Designing a minibinder for the PDZ domain of HTRA4

The site on the PDZ domain of the human serine protease HTRA4 poses a mixed chemical problem. Greasy side chains lie among charged ones and exposed backbone groups, so a binder has to cover the nonpolar surface without leaving polar atoms cut off from both water and a partner.

The target sequence is: LQMLSLTVPLSEELKMHYPDFPDVSSGVYVCKVVEGTAAQSSGLRDHDVIVNINGKPITTTTDVVKALDSDSLSMAVLRGKDNLLLTVIPET

The starting minibinder, 94 residues long, is: SRVRRRVFRVLDADGREVEAVYMHDLDSGRSWVRLRVEGRGPNFIPAPRATDRHIDEMFDIVRRYAGGGRSQAEIADALFDYSAEHMPEAMVPL

Co-folded model of the target and the binder:
């Protein structure tokens, strides 16, 4: 899973190129979901924005890394105009 | 806005323009590459800190793969691999 922490300039770029991109400037943008991983199996997709894991706000990629201390991740994800809740079980 | 840009353009084997723009946000310290082949939507790839070495290496990947007839997806994958190697914090085992 490769990610970028959103900033105002990055969110403006993404909104310009993806018409349905969420109207947010904070969160973690999913750049690439690797095939055959827990992220893919759980329904995470490229262009998603992670905003919460296990009830904690997510604003930086470090926040996502820290969340891996848990055995199970309940992810709140923005996908275009949809708000999704995904369950991700980290590998090993 | 406080974003510095470095732009690289080349023609691929099919004569389409390939553009890679290295972006560095001075306020956050974050960097990324926007990759686009003419007529397609872009890829946004995490990039290591803005050094001439990293920028030149990523643009050289674009040059080599575009000149070798590789698709935008293959070029993007090569850039993602470079970033995974040089900024492992952007790579999460999920």
């Amino acid at each position: 899973l490769q990610m970028l922490s959103l900033t105002v300039p990055l969110s403006e770029e993404l909104k310009m190129h993806y018409p349905d991109f969420p109207d947010v400037s904070s969160g973690v943008y999913v750049c690439k979901v690797v095939e055959g991983t827990a992220a893919q199996s759980s329904g995470l997709r490229d262009h998603d924005v992670i905003v919460n894991i296990n009830g904690k706000p997510i604003t930086t990629t470090t926040d996502v890394v820290k969340a891996l201390d848990s055995d199970s991740l309940s992810m709140a994800v923005l996908r275009g105009k949809d708000n999704l809740l995904l369950t991700v079980i980290p590998e090993t | 806005s406080r974003v510095r840009r470095r732009v690289f353009r080349v023609l691929d084997a099919d004569g389409r323009e390939v553009e890679a723009v290295y972006m560095h946000d001075l306020d956050s310290g974050r960097s990324w590459v926007r990759l686009r082949v003419e007529g397609r939507g872009p890829n946004f790839i995490p990039a290591p800190r803005a050094t001439d070495r990293h920028i030149d290496e990523m643009f050289d990947i674009v040059r080599r793969y575009a000149g070798g007839g590789r698709s935008q997806a293959e070029i993007a994958d090569a850039l993602f691999d470079y970033s995974a190697e040089h900024m492992p914090e952007a790579m999460v085992p999920l």

All structures and binding changes here come from computer prediction, not laboratory measurement. Each mutant is built on the running best and ranked against it. Mutations always refer to the binder, and the residues they are said to touch belong to the target.

What does G41P do in a binder loop, where glycine has no lasting contact with the target? The modelled interface improves, and this mutant becomes the running best. Pro41 rests against target Tyr18, while binder Phe44 loses its contact with that ring. The gain may come from the new contact, from replacing a very flexible residue, or both.

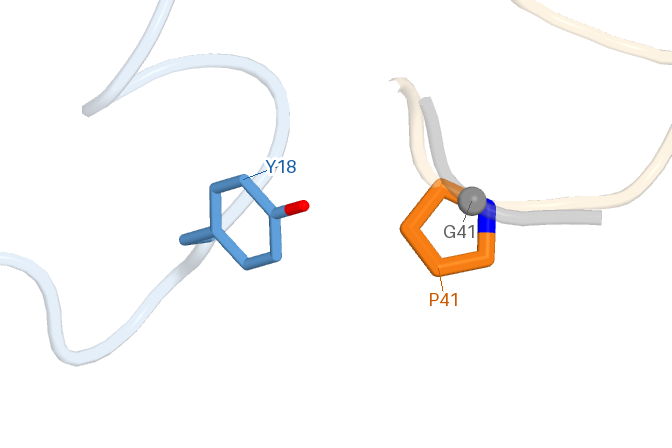
G41P beside target Tyr18, with the old residue in gray, the new one in orange and the target in blue. Throughout, dashed lines are the polar contacts of just the one model drawn; a bond that most other predictions lack is treated as absent in the text.

How does V92F fare in the binder's tail, where valine touches target Met3 and Val65 and makes a backbone hydrogen bond with Leu1? It underperforms in silico. Phe92 keeps these interactions and adds side-chain contact with Leu1 and Thr61, but neighboring binder Met91 lets go of Leu1 and Val34. The ring may fit only by disturbing the tail around it.

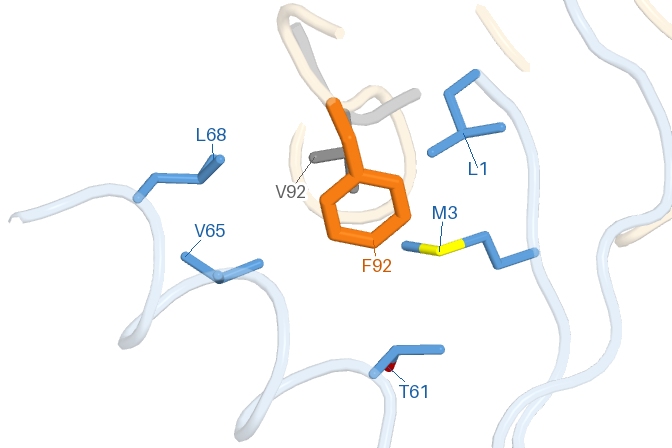
V92F with target Leu1, Met3, Thr61, Val65 and Leu68.

Phe80, on the binder's second helix, lies against target Gln2, Cys31 and Lys32, and its backbone hydrogen bonds to Gln2. What happens with F80W? The modelled interface deteriorates sharply. Tryptophan still touches Gln2 but loses the hydrogen bond and the other partners, suggesting that its double ring is too large to sit where phenylalanine does.

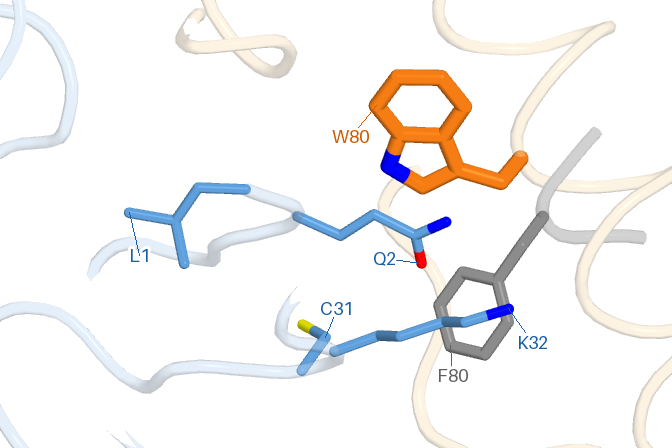
F80W with target Leu1, Gln2, Cys31 and Lys32.

What about M91Q+P93W+L94T in the tail? Met91 touches target Leu1, Gln2 and Val34, Pro93 touches Leu68, and Leu94 sits among Leu1, Leu68, Leu73, Val88 and Pro90. This mutant underperforms in silico. Trp93 takes over much of that hydrophobic patch, Thr94 has no stable contact, and Gln91 retains only Gln2. The tryptophan may not make up for two nonpolar side chains turning polar, though the effects cannot be separated.

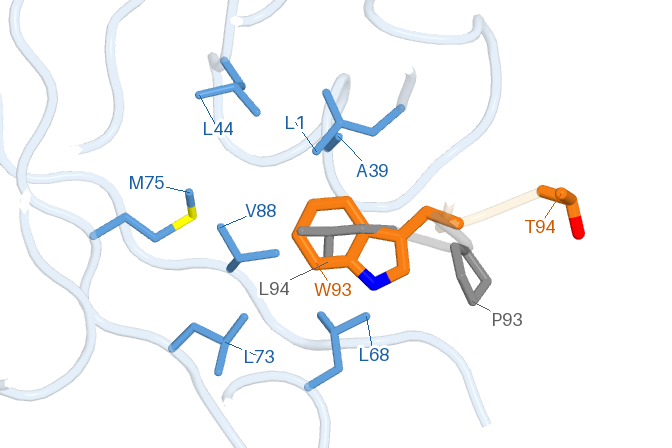
P93W+L94T with target residues including Leu1, Ala39, Leu68, Leu73 and Val88.

Arg30, on the binder's third strand, lies along target Ser5 and Thr7. What comes of R30Q+F80Y+M91S, which also changes the ring beside target Cys31 and the methionine on Leu1, Gln2 and Val34? The combination outperforms in silico and joins G41P in the running best. Gln30 hydrogen bonds to the backbone of Ser5. Tyr80 keeps the ring's contacts and trades the hydrogen bond to Gln2 for one to the backbone of Cys31, while Ser91 touches only Gln2. Satisfying the target's backbone is a plausible benefit, but no single mutation can take the credit.

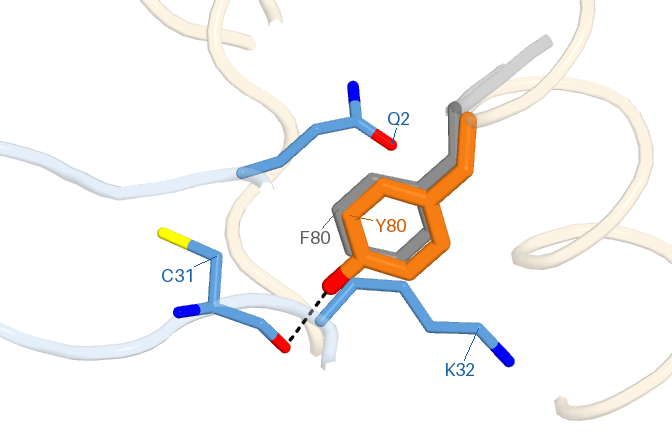
F80Y with target Gln2, Cys31 and Lys32.

How does D25Q+P42F+Y80N compare? Asp25, on the second strand, grazes target Thr7, the loop residue Pro42 leans on His17 and Tyr18, and Tyr80 covers Gln2, Cys31 and Lys32. The mutant underperforms by a wide margin in silico. Although Gln25 hydrogen bonds to Thr7, Phe42 holds Tyr18 only through its backbone, and Asn80 loses Cys31 altogether. Removing the ring at binder position 80 is probably part of the cost.

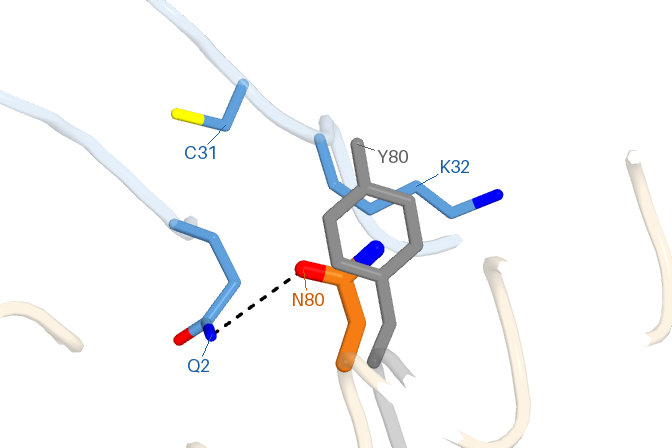
Y80N with target Gln2, Cys31 and Lys32.

What does R36P do on the third strand, where arginine only brushes target His17? The modelled interface deteriorates. Pro36 has no regular partner, and contacts shift elsewhere, with binder Phe44 leaving Tyr29. Proline lacks the backbone NH that strands use to pair, so it may distort the binder's sheet.

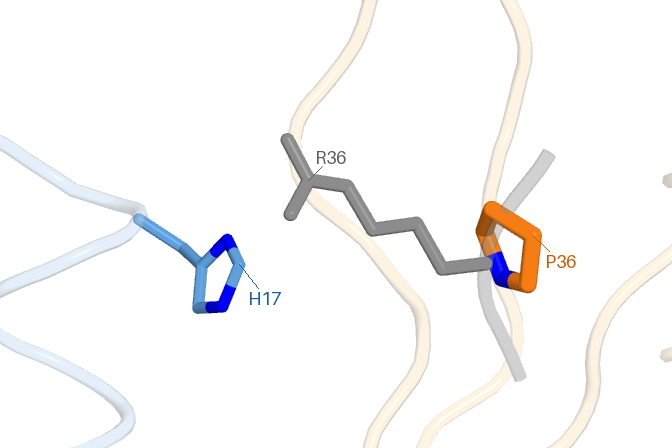
R36P with target His17.

Gln30 bonds to the backbone of target Ser5, Arg34 on the same strand forms a salt bridge with Glu13, and Leu94 fills the hydrophobic patch. What is the effect of Q30F+R34N+L94V? The mutant underperforms in silico. Phe30 cannot make the hydrogen bond, Asn34 hardly reaches Glu13, and the shorter Val94 loses Leu73 and Pro90. Any of these losses could matter, though binder Arg5 picks up the salt bridge.

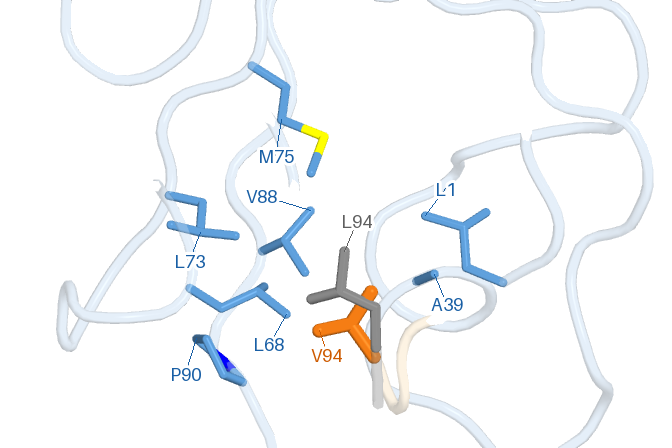
L94V with target residues including Leu1, Leu68, Leu73 and Pro90.

Phe44, on the binder's fourth strand, nestles among target Leu10, Glu13, Leu14 and Tyr29. What follows from D25M+F44V+L94I, which also changes the aspartate near target Thr7 and the leucine in the hydrophobic patch? The modelled interface deteriorates greatly. Val44 reaches only Tyr29, Ile94 loses Leu73, and Met25 touches Pro9. Losing the ring that covers the target helix is a likely cause, with the other mutations possibly adding to it.

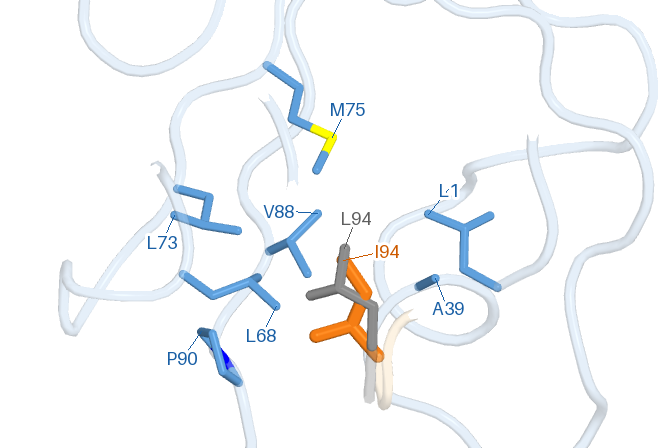
L94I with target residues including Leu1, Leu68, Leu73 and Pro90.

What about R36G+F44I+Y80F, which replaces the arginine near target His17, the ring on the target helix and the tyrosine bonded to Cys31? It underperforms in silico. Ile44, like valine, keeps only Tyr29, and Phe80 returns to the earlier hydrogen bond with Gln2. A branched aliphatic side chain seems a poor substitute at position 44, although the missing hydroxyl or a glycine in the strand could also contribute.

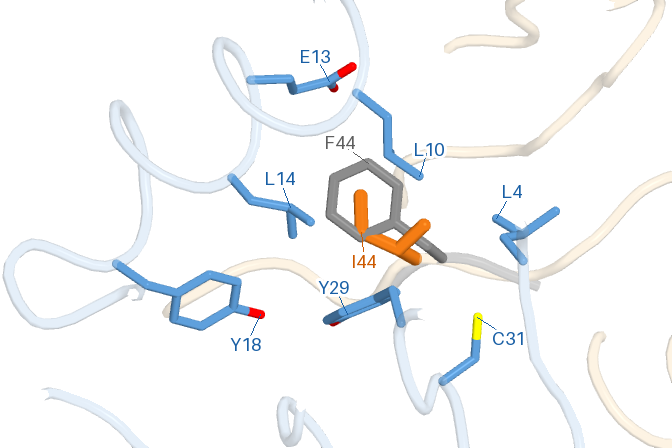
F44I with target residues including Leu10, Glu13, Leu14 and Tyr29.

Trp32, on the binder's third strand, spans target Leu4 and Leu10, while Ser83 and Ala84 on its second helix skim Gln2. How does W32V+S83N+A84N do? The modelled interface deteriorates. Val32 reaches Leu4 but not Leu10, and neither asparagine gains a firm contact. Reduced hydrophobic cover is the simplest reading, though W32V is not tested alone.

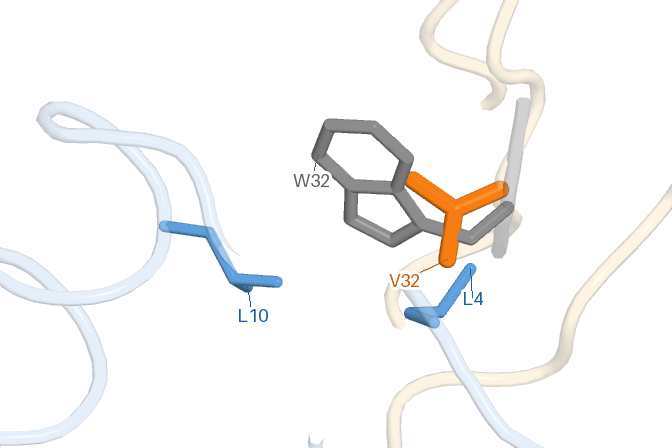
W32V with target Leu4 and Leu10.

What does P42D+P46A+L94Y bring? Pro42 lies on target His17 and Tyr18, Pro46 on the fourth strand meets Gln2, Met3, Leu4 and Cys31, and Leu94 occupies the patch around Leu68. The result is a steep deterioration of the modelled interface. Asp42 keeps its backbone bond to Tyr18 but no longer lies against it, and Ala46 loses Met3 and Cys31. Tyr94 spreads to Ala38, Ala39, Met75 and Val88 while leaving Pro90. The lost proline contacts may outweigh this wider reach, or tyrosine may crowd the patch.

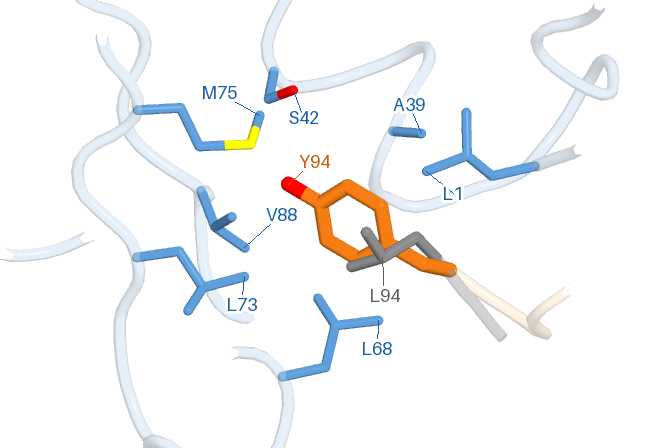
L94Y with target residues including Leu1, Ala39, Leu68, Leu73, Met75 and Val88.

Where does R34F+R36K+V92L land, given that Arg34 pairs with target Glu13, Arg36 brushes His17 and Val92 touches Leu1 and Met3? It performs about the same in silico, and the running best stays. Phe34 gives up the salt bridge and touches His17, Lys36 remains peripheral, and Leu92 extends to Val64, Val65 and Leu68. The salt bridge may be dispensable, or the new contacts may offset its loss.

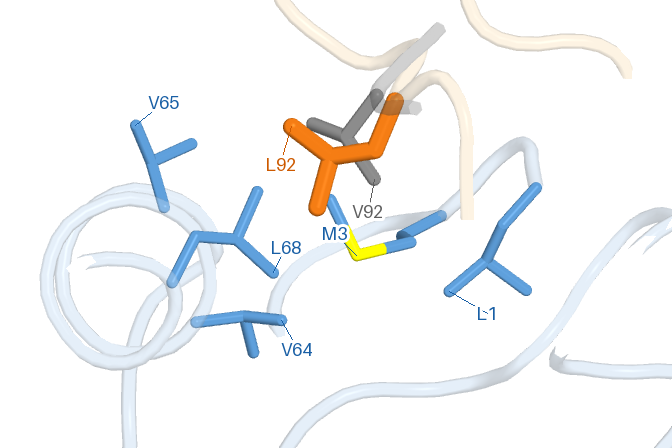
V92L with target Leu1, Met3, Val64, Val65 and Leu68.

Pro41 touches target Tyr18, Phe44 covers the target helix, and Ser91 meets Gln2. What happens with P41K+F44Y+S91F? The modelled interface holds level, and the mutations are not kept. Lys41 touches both His17 and Tyr18, Tyr44 preserves the ring's contacts and adds a hydrogen bond to Glu13, and Phe91 moves to Val34. Either ring appears to suit position 44, and position 41 may not need proline specifically.

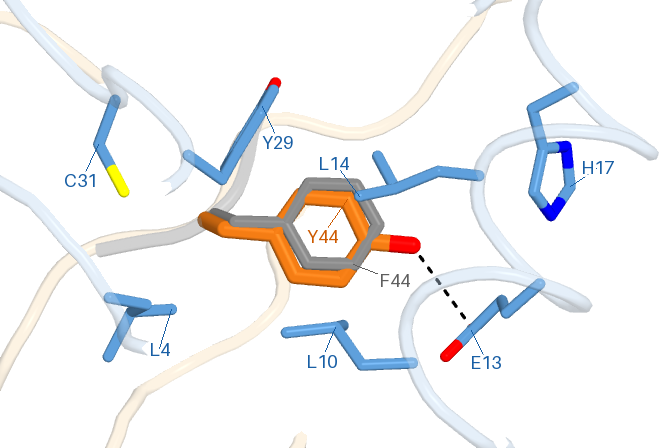
F44Y with target residues including Leu10, Glu13, Leu14 and Tyr29.

What does S91M do alone, restoring methionine where serine touches target Gln2? Predicted binding is essentially unchanged, so serine stays. Met91 touches Leu1 and Val34 instead. This suggests that the earlier gain from R30Q+F80Y+M91S comes from R30Q, F80Y or the pair.

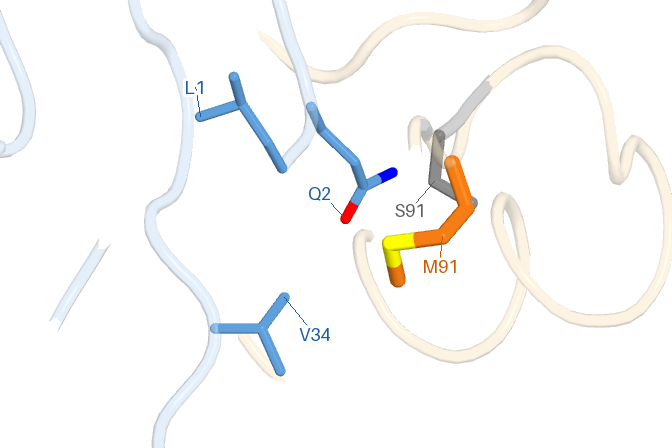
S91M with target Leu1, Gln2 and Val34.

How does R36Q+F44Y+S91F fare, changing the arginine by target His17, the ring on the target helix and the serine on Gln2? It roughly matches the running best in silico and is not carried forward. Gln36 only skims His17, Tyr44 again bonds to Glu13, and Phe91 again finds Val34. The extra hydrogen bond brings no evident gain, perhaps because water already serves Glu13 well.

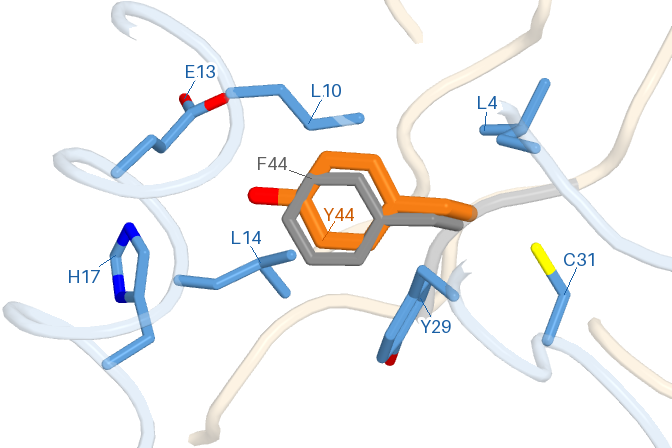
F44Y with target residues including Leu10, Glu13, Leu14, His17 and Tyr29.

What about S28A, in a binder loop where serine makes only glancing contact with target Thr7? The mutant underperforms in silico. Ala28 is just as peripheral, so its own contacts do not explain the result. Farther away, binder Phe44 loses Tyr29 and binder Pro46 loses Gln2, hinting that the serine may help hold the binder's shape.

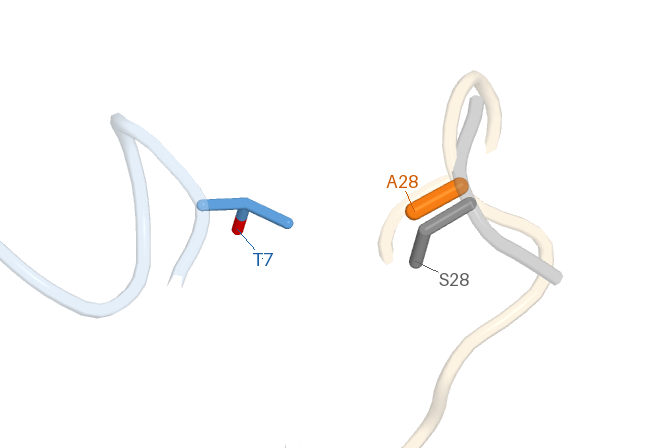
S28A with target Thr7.

The best design overall carries R30Q+G41P+F80Y+M91S. It far outperforms the start in silico, and its interface is predicted with confidence.

Its sequence is: SRVRRRVFRVLDADGREVEAVYMHDLDSGQSWVRLRVEGRPPNFIPAPRATDRHIDEMFDIVRRYAGGGRSQAEIADALYDYSAEHMPEASVPL

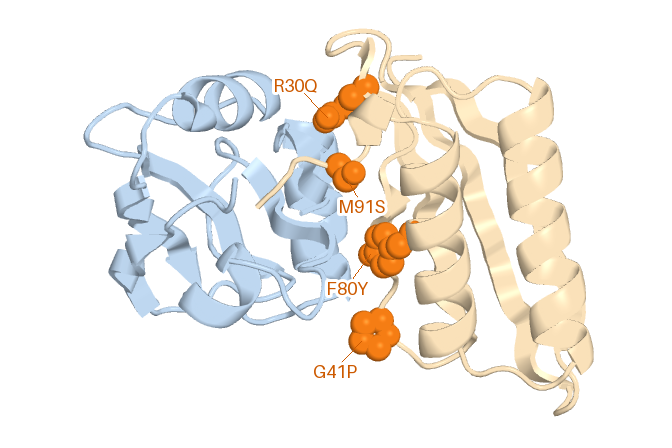
The final complex, with the target in pale blue, the binder in pale orange and the side chains that differ from the start as orange spheres.

For this target, the predictions favor well-fitted rings supported by hydrogen bonds to its backbone. On the binder, that means phenylalanine or tyrosine at position 44 against target Leu10, Glu13, Leu14 and Tyr29, tryptophan at 32 across Leu4 and Leu10, and a single aromatic ring at 80 beside Cys31. The best combination has binder Tyr80 and Gln30 bonding to the target backbone, with prolines at 41, 42 and 46 lying against its surface. In the tail, the models favor valine or perhaps leucine at 92, and leucine at 94 for the patch around target Leu68. Binder Arg34 and Asp77 pair with target Glu13 and Lys32, though the first may be replaceable and the second is untested. Position 91 is permissive.

The predictions argue against tryptophan at binder position 80, phenylalanine at 92, proline at 36 and alanine at 28, each tested alone. With less certainty, because those mutations come in groups, they also argue against shrinking the rings at 32, 44 and 80, or replacing Pro42, Pro46 or Leu94.